Side-chain substitutions in an antibody Fv against a halobacterial DUF3006 protein

The surface this antibody covers is made of two stretches of a DUF3006 domain-containing protein from Halobacteria. One is a pair of short strand segments joined by a turn. The other is a strand rich in charged residues that runs out into a loop.

The target sequence is: MSETRVWLVYREYTDKGLLSLVYATPDGERVLHKERSLHAAEPTAATTIDEDTLEPVEGDERREQYRKEAERMMEQHDPEDVV

The starting Fv is: VH: QVQLVQSGAEVKKPGSSVKVSCKASGYNLLDDESHWVRQAPGQGLEWMGIIILDVPILYYNQRFKGRVTITADESTSTAYMELSSLRSEDTAVYYCARQNLFDYDKQYWGQGTLVTVSS VL: DIVMTQTPLSLSVTPGQPASISCRSSQSLEDDNGDTYLHWYLQKPGQSPQLLIYKASNRASGVPDRFSGSGSGTDFTLKISRVEAEDVGVYYCMQDLLAPYTFGQGTKLEIK

The two are predicted to dock like this:
Amino acid sequence: MSETRVWLVYREYTDKGLLSLVYATPDGERVLHKERSLHAAEPTAATTIDEDTLEPVEGDERREQYRKEAERMMEQHDPEDVV
Amino acid sequence: QVQLVQSGAEVKKPGSSVKVSCKASGYNLLDDESHWVRQAPGQGLEWMGIIILDVPILYYNQRFKGRVTITADESTSTAYMELSSLRSEDTAVYYCARQNLFDYDKQYWGQGTLVTVSS
Amino acid sequence: DIVMTQTPLSLSVTPGQPASISCRSSQSLEDDNGDTYLHWYLQKPGQSPQLLIYKASNRASGVPDRFSGSGSGTDFTLKISRVEAEDVGVYYCMQDLLAPYTFGQGTKLEIK
């Protein structure tokens, strides 16, 4: 239905050999969690997703952290830039 | 032209260790995956582990219970696999394989190294 | 660990006839992006393994178009439309979605 742009705010390699990614809305209020094989293409700075798939961020500190990181990504990158 | 050359065959006693080398020519080791795979006589392929220096990543198959150590020397483009506390069931051909992280079509295998464990 | 199960384990084929090899994984080999991390290898007698098919259906460079791969999720098939003498060897499916990476048991193909 409604799509929105989310920006990469966190990533880590898990102990099972997956890349765990977190994308956030620019206000840091909602996130998309993704897991990819380490062999997948490098992530881009942003992706577009159905707004209904987003989950709320819990905790004021976490929301502010993600908001600041999303702002940094938006200022430094075009959405399709490989990061 | 990329080529992987492994060290020669070895005969080992139970309880000892073996270290197999895999030297690459024609490219830089840093950006590629280095895998080790073994094959016991008449048996299938068994993945042992992976090293990627640039990320970094180092994973071992837990079947070997800490007996395997994988290292790489960037300056010589050589990867190593060491297997300790050898048992007769470790008799196998040991292969190294290199693959570009994002391009499966850039995949290369060494010639294999026979390790025989006998008393 | 993801278990990879191949059938049949042995296959004897008259030259020019088709062959089909099945591989089933104990869990889905798709990641969140929908990519499938299932690959097929051929080990010819006395040789190192060589990649035939990657990500379920993509032929590696130099692999004849008589080889094709298909499937998704947990069920995968390698097909050879017309078997030739050079196709003899052992075929393995392999997954690299989750460590430890795992191979199927192998399918030995022989010419009848």

Numbering is sequential along each chain and follows no antibody scheme. Antibody residues carry a VH or VL label, and unlabelled residues belong to the target. All the structures and binding effects here come from computation, with nothing measured at the bench. Each design is compared with its parent, the best design up to that point.

In the starting model, CDR-H2 lies against Tyr13 and the nearby turn, CDR-L1 follows the strand from Lys34 to Ser37, and CDR-H3 covers the loop out to Glu42. CDR-L3 reaches Lys16 and Leu18, while side chains from both VH and VL gather around His39.

The first design changes VL leucine 97 to aspartate, and it is predicted to bind far worse. In the parent this CDR-L3 leucine only grazes Lys16, Gly17, Leu18 and Ser37. With aspartate, the Fv cannot be placed on the target with confidence, so there are no new contacts to read. A plausible cause is the cost of stripping water from a carboxylate beside the nonpolar Leu18.

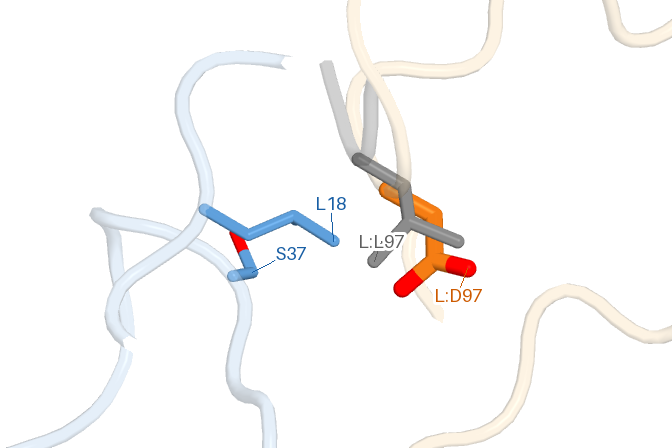
VL leucine 97 to aspartate near Leu18 and Ser37, with the old side chain in gray, the new one in orange and target residues in blue. Throughout, dashed lines are the polar contacts of just the one model drawn; the discussion ignores those that don't recur across predictions.

Next, VL aspartate 32 to asparagine is paired with VL tyrosine 101 to threonine. Predicted binding is much weaker. In the parent, VL Asp32 rests against Lys34 and Glu35 and hydrogen bonds to the Glu35 backbone, while VL Tyr101 lies against His39. The variant has no reliable binding mode. Losing a negative charge beside a lysine could matter, as could losing a ring beside the histidine, and this design cannot separate them.

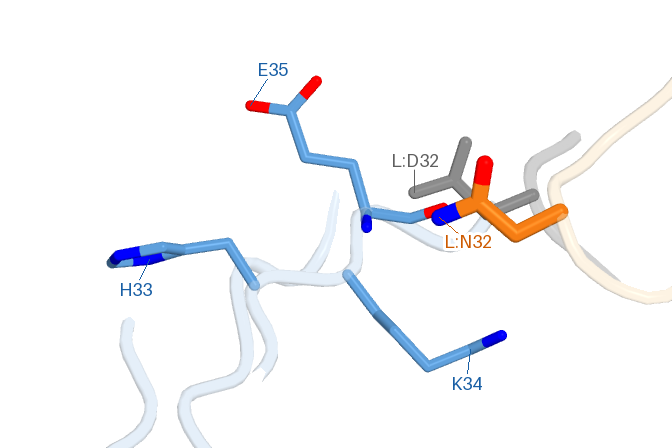
VL aspartate 32 to asparagine, laid onto the parent's pose, with His33, Lys34 and Glu35.

Changing VL aspartate 31 to tyrosine, by itself, is expected to reduce affinity sharply. This CDR-L1 aspartate sits at the edge of contact with Glu35, Arg36, Ser37 and Ala40, and the tyrosine version yields no trustworthy complex. The site may be too tight for a ring, or it may favor an acid near Arg36. The starting Fv remains the parent.

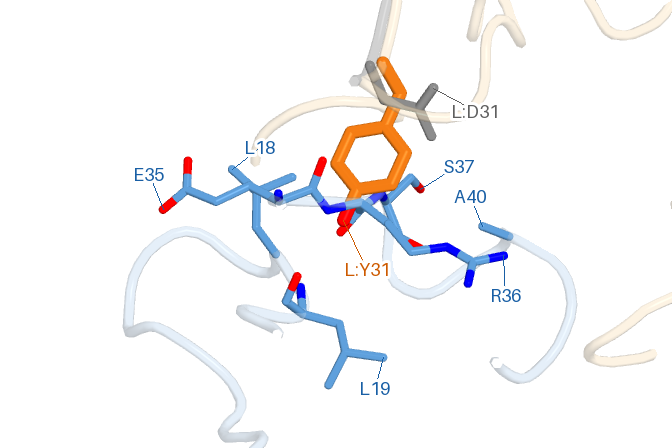
VL aspartate 31 to tyrosine, overlaid on the parent's pose, with Leu18, Leu19, Glu35, Arg36, Ser37 and Ala40.

The combination of VL leucine 29 to valine and VL asparagine 33 to aspartate is predicted to boost binding. VL position 29 has no lasting contact with the target as either residue. VL Asn33 hydrogen bonds to Lys34 and leans on Arg36, whereas aspartate, nearly the same shape but charged, forms salt bridges with both and stays against Arg36. Elsewhere, VL Asp31 gains a hydrogen bond to the Ser37 backbone, VL Ala99 settles against Lys16 and VH Tyr59 reaches Leu38. Charge pairing is the likeliest explanation, though an indirect contribution from the valine cannot be excluded. Both substitutions are carried forward in the new parent.

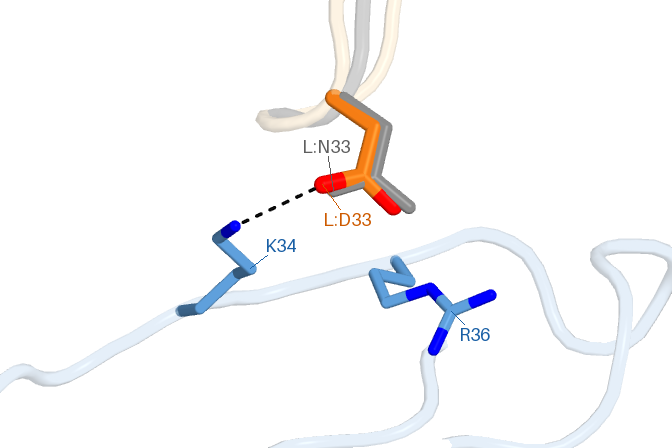
VL asparagine 33 to aspartate, with Lys34 and Arg36.

On that parent, VL tyrosine 37 to tryptophan together with VL tyrosine 101 to aspartate is predicted to bind much worse. Both tyrosines touch His39, and VL Tyr37 also meets Ser37. No dependable arrangement emerges for the variant. Tryptophan may crowd one side of the histidine while aspartate removes a flat supporting surface from another.

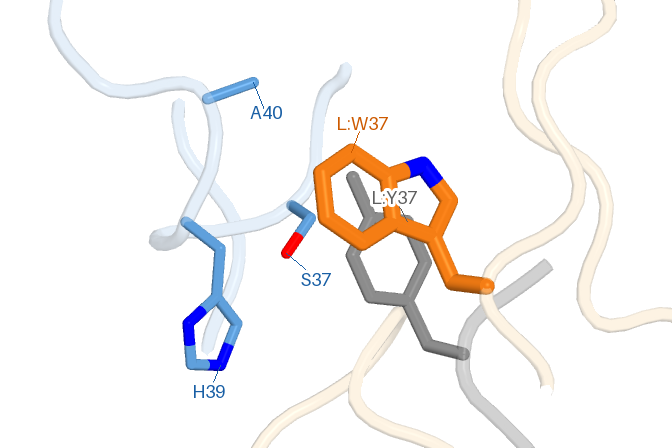
VL tyrosine 37 to tryptophan, with Ser37, His39 and Ala40.

With VH glutamate 33 to tryptophan and VH glutamine 99 to threonine, predicted binding is weaker. The glutamate hydrogen bonds to His39, whereas tryptophan merely lies against it. The glutamine brushes the same histidine, and the shorter threonine has no consistent target contact. VH Phe102 also loses Ala41 and Glu42, and VL Asp31 loses its bond to the Ser37 backbone. This suggests that bulk is a poor replacement for a polar partner to the imidazole, although either substitution could be responsible.

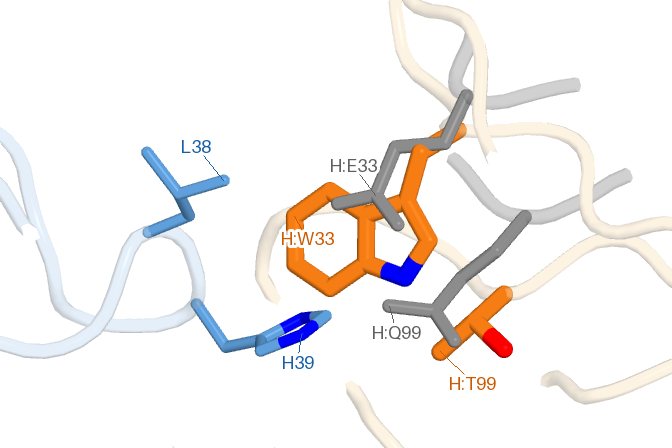
VH glutamate 33 to tryptophan and VH glutamine 99 to threonine, with Leu38 and His39.

Another design takes VH phenylalanine 102 to tyrosine and VL aspartate 31 to glutamate, a pair expected to reduce affinity greatly. In the parent, VH Phe102 lies across Ala40, Ala41 and Glu42, and VL Asp31 fits against Arg36 while bonding to the Ser37 backbone. The variant's placement is too uncertain to interpret. Glutamate keeps the charge but adds a methylene, which could spoil the geometry of a backbone hydrogen bond. The new hydroxyl on VH may also play a part.

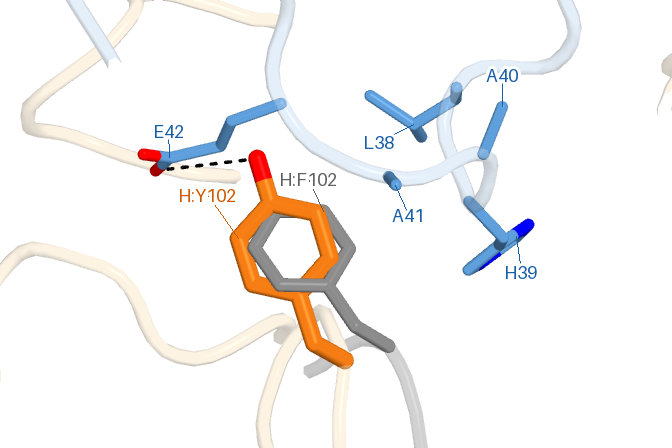
VH phenylalanine 102 to tyrosine, with the target loop from Leu38 to Glu42.

Substituting VH tyrosine 59 to glutamine and VL tyrosine 37 to phenylalanine is predicted to diminish binding. VH Tyr59 hydrogen bonds to the Thr14 backbone and spreads over Asp15, Gly17 and Leu38, while glutamine only skims Thr14 through Gly17. VL Phe37 keeps the contacts with Ser37 and His39 and adds Ala40. The visible loss is therefore on VH, where a flat ring probably suits the backbone left exposed at a glycine, but neither substitution is tested alone.

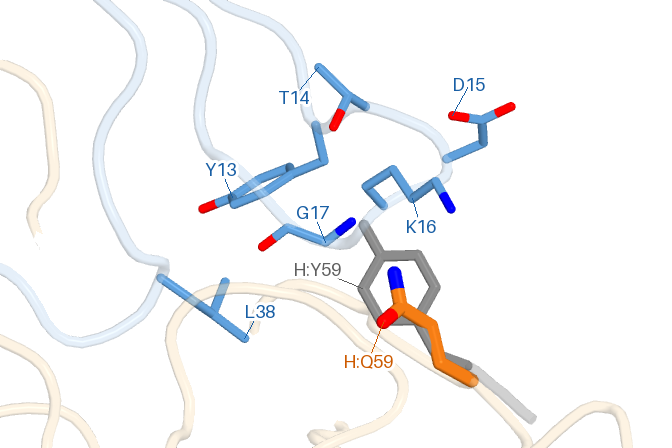
VH tyrosine 59 to glutamine, with Tyr13 through Gly17 and Leu38.

VL aspartate 31 to serine, made with VL tyrosine 101 to threonine, is predicted to bind far worse. The parent residues meet Arg36 and Ser37 in the first case and His39 in the second, and the model finds no convincing fit for their smaller replacements. Serine can still hydrogen bond, but it lacks the charge and reach of aspartate, and threonine cannot supply an aromatic face. Either shortfall might explain the result.

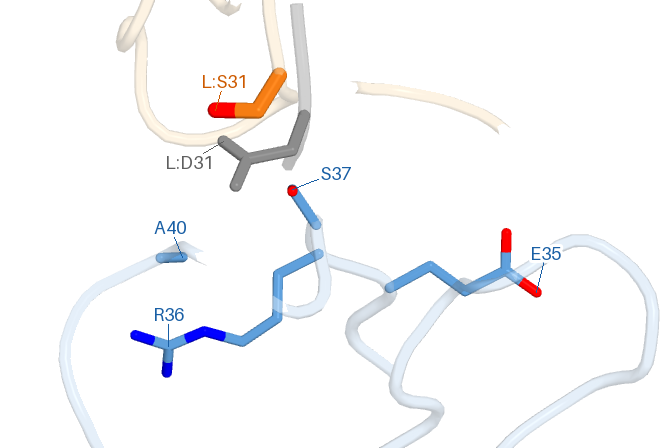
VL aspartate 31 to serine, with Glu35, Arg36, Ser37 and Ala40.

For VH valine 55 to isoleucine plus VH tyrosine 104 to serine, predicted binding is much weaker. In the parent, VH Val55 contacts Tyr13 and VH Tyr104 contacts His39. The variant gives no reliable complex to compare. Removing a whole ring beside His39 is the larger chemical change and the more natural suspect, though the extra carbon near Tyr13 cannot be cleared.

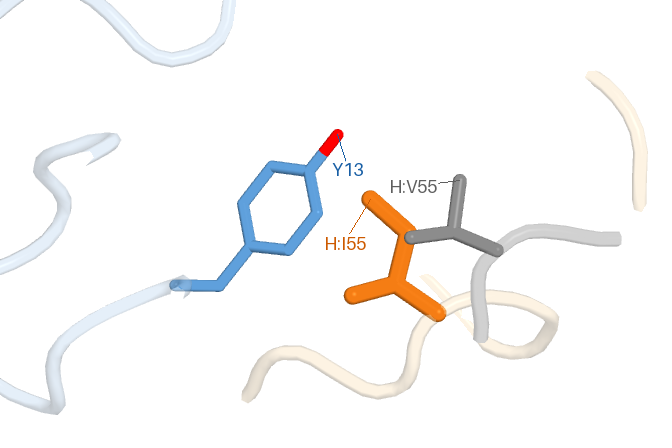
VH valine 55 to isoleucine, with Tyr13.

The design carrying VH isoleucine 57 to tyrosine and VL tyrosine 101 to leucine is predicted to bind worse. VH Ile57 sits against Tyr13, whereas the tyrosine hydrogen bonds to the backbone of Asp15 and Gly17 and rests on Gly17 and Leu38. Meanwhile VH Tyr59 loses its bond to Thr14 and its contacts with Gly17 and Leu38, so the neighboring tyrosines appear to compete for one patch. VL Leu101 also fails to hold the contact with His39. New hydrogen bonds have to be weighed against whatever they displace.

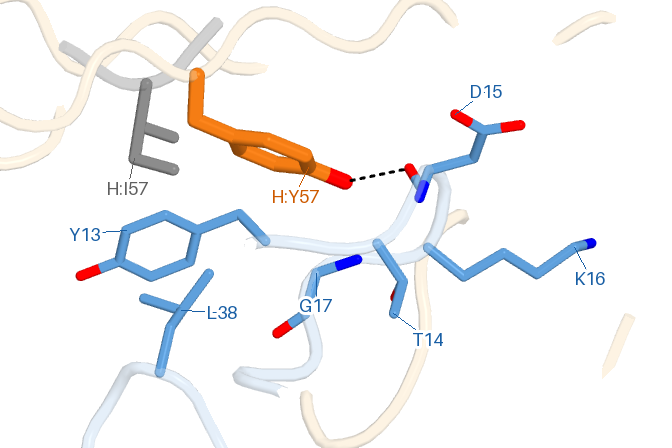
VH isoleucine 57 to tyrosine, with Tyr13 through Gly17 and Leu38.

Taken alone, VL aspartate 33 to glutamine is expected to reduce affinity. Glutamine still lies along Arg36 and hydrogen bonds to it, but the salt bridges to Lys34 and Arg36 are gone. So are the VL Asp31 bond to Ser37 and the VH Tyr59 contact with Leu38, both of which arrive in the design that introduces VL Asp33. This single substitution supports the idea that negative charge is what suits the position.

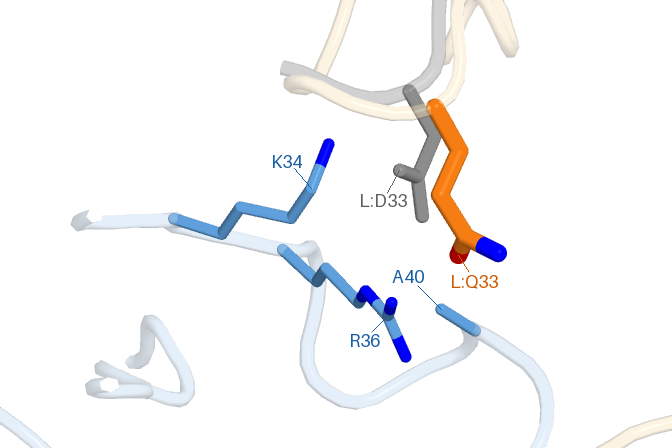
VL aspartate 33 to glutamine, with Lys34, Arg36 and Ala40.

Changing VL aspartate 96 to threonine is predicted to diminish binding. The aspartate nestles against His39 and hydrogen bonds to it through its own backbone. Threonine makes only glancing contact with Ser37 and His39, and VH Phe102 slips off Ala41. Because threonine has the same backbone atoms, the effect may be indirect, with the branched, neutral side chain shifting how CDR-L3 meets the histidine.

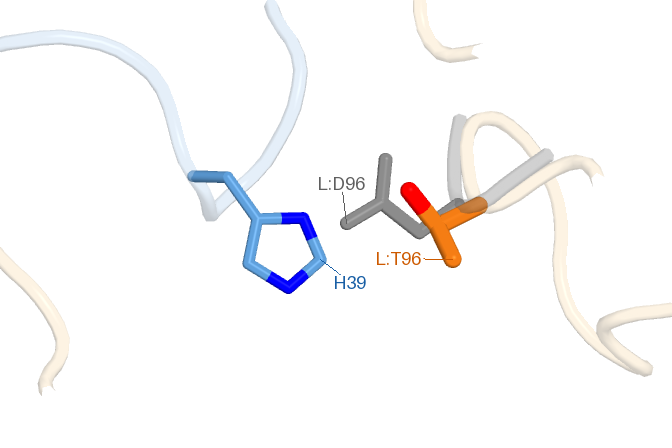
VL aspartate 96 to threonine, with His39.

When VH phenylalanine 102 to tyrosine is combined with VL tyrosine 101 to aspartate, predicted binding is weaker. VH Tyr102 still covers Ala40, Ala41 and Glu42, and it adds a hydrogen bond to Glu42. VL Asp101, however, has no stable contact in place of the ring against His39, and VH Tyr59 loses Leu38. The new bond apparently does not make up for these losses. Whether it would help on its own remains open.

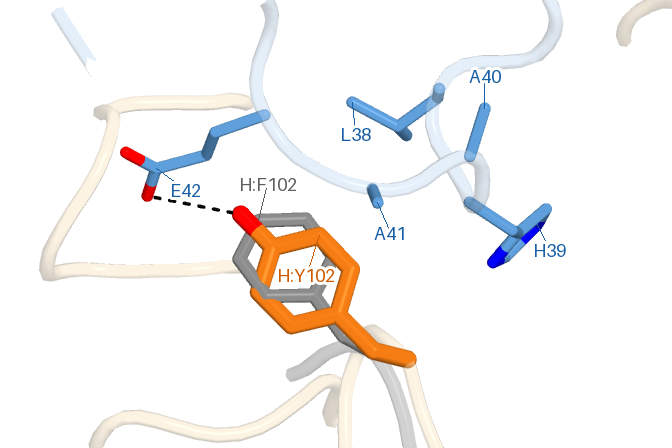
VH phenylalanine 102 to tyrosine, beside Leu38, His39, Ala40, Ala41 and Glu42.

At the same positions, VH phenylalanine 102 to tryptophan with VL tyrosine 101 to proline is expected to reduce affinity severely. The parent's rings together cover His39 through Glu42, and the variant cannot be positioned with any certainty. Tryptophan may be too large for that loop, while proline both removes an aromatic face and constrains the CDR-L3 backbone. The parent is still the Fv with VL Val29 and VL Asp33.

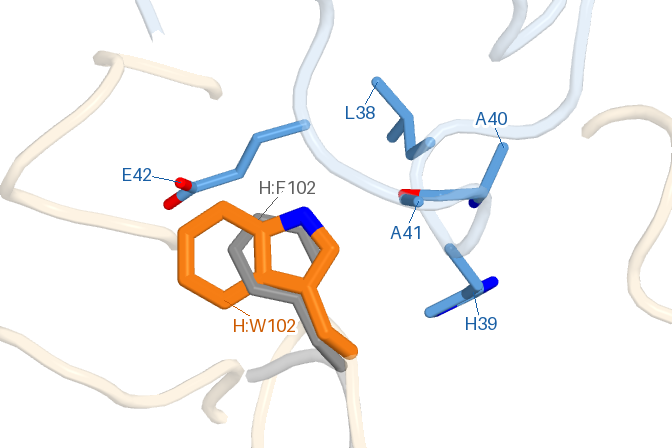
VH phenylalanine 102 to tryptophan, with Leu38 through Glu42.

VL alanine 99 to valine, as a single substitution, is expected to enhance affinity. Both residues form a backbone-to-backbone hydrogen bond with Lys16 and sit against that lysine. The added contact is elsewhere, between VH Ile57 and Leu38. Valine may fill the space by Lys16 more snugly, but the local contacts are unchanged and do not explain the gain. This substitution is kept.

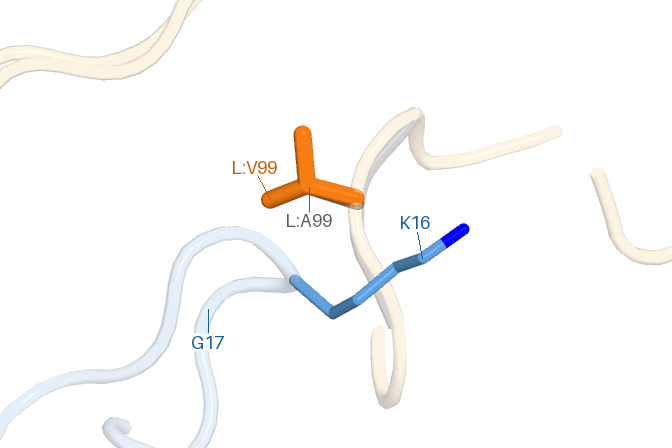
VL alanine 99 to valine, with Lys16 and Gly17.

The best design overall thus carries VL leucine 29 to valine, VL asparagine 33 to aspartate and VL alanine 99 to valine, with VH unchanged. It is predicted to bind far better than the starting Fv, and confidence in its modelled interface is moderate.

Its sequence is: VH: QVQLVQSGAEVKKPGSSVKVSCKASGYNLLDDESHWVRQAPGQGLEWMGIIILDVPILYYNQRFKGRVTITADESTSTAYMELSSLRSEDTAVYYCARQNLFDYDKQYWGQGTLVTVSS VL: DIVMTQTPLSLSVTPGQPASISCRSSQSVEDDDGDTYLHWYLQKPGQSPQLLIYKASNRASGVPDRFSGSGSGTDFTLKISRVEAEDVGVYYCMQDLLVPYTFGQGTKLEIK

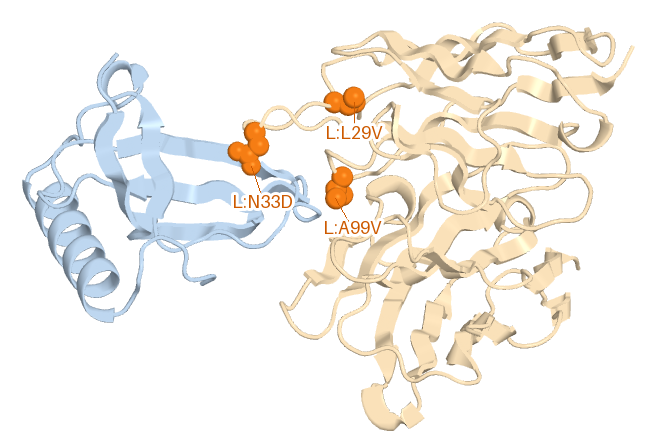
The whole final complex, with the target in pale blue, the Fv in pale orange and the side chains that differ from the start as orange spheres.

Against this target, the predictions favor short acidic side chains along the strand from Lys34 to Ser37. The clearest case is aspartate at VL 33, which pairs with Lys34 and Arg36 and is preferred over neutral glutamine. They also favor keeping VL Asp31 and VL Asp32, which bond to the strand's backbone, although the latter is only tested alongside another substitution.

Around His39, the favored arrangement combines hydrogen bonds from VH Glu33 and the backbone of VL Asp96 with the aromatic rings of VL Tyr101 and VH Tyr104, flanked by VL Tyr37 and VH Phe102. Every design that replaces VL Tyr101 is predicted to bind worse, though each includes a second substitution. From Tyr13 to Leu18, the predictions favor tyrosine at VH 59 against the target backbone, valine over alanine at VL 99, and keeping the aliphatic residues at VH 55, VH 57 and VL 97.

The things to avoid, on these predictions, are an acid at VL 97, a bulky ring at VL 31 and threonine at VL 96. With less certainty, the same goes for a second tyrosine crowding VH Tyr59, for tryptophans around the His39 loop, and for any substitution that takes an aromatic neighbor or a hydrogen bond away from that histidine.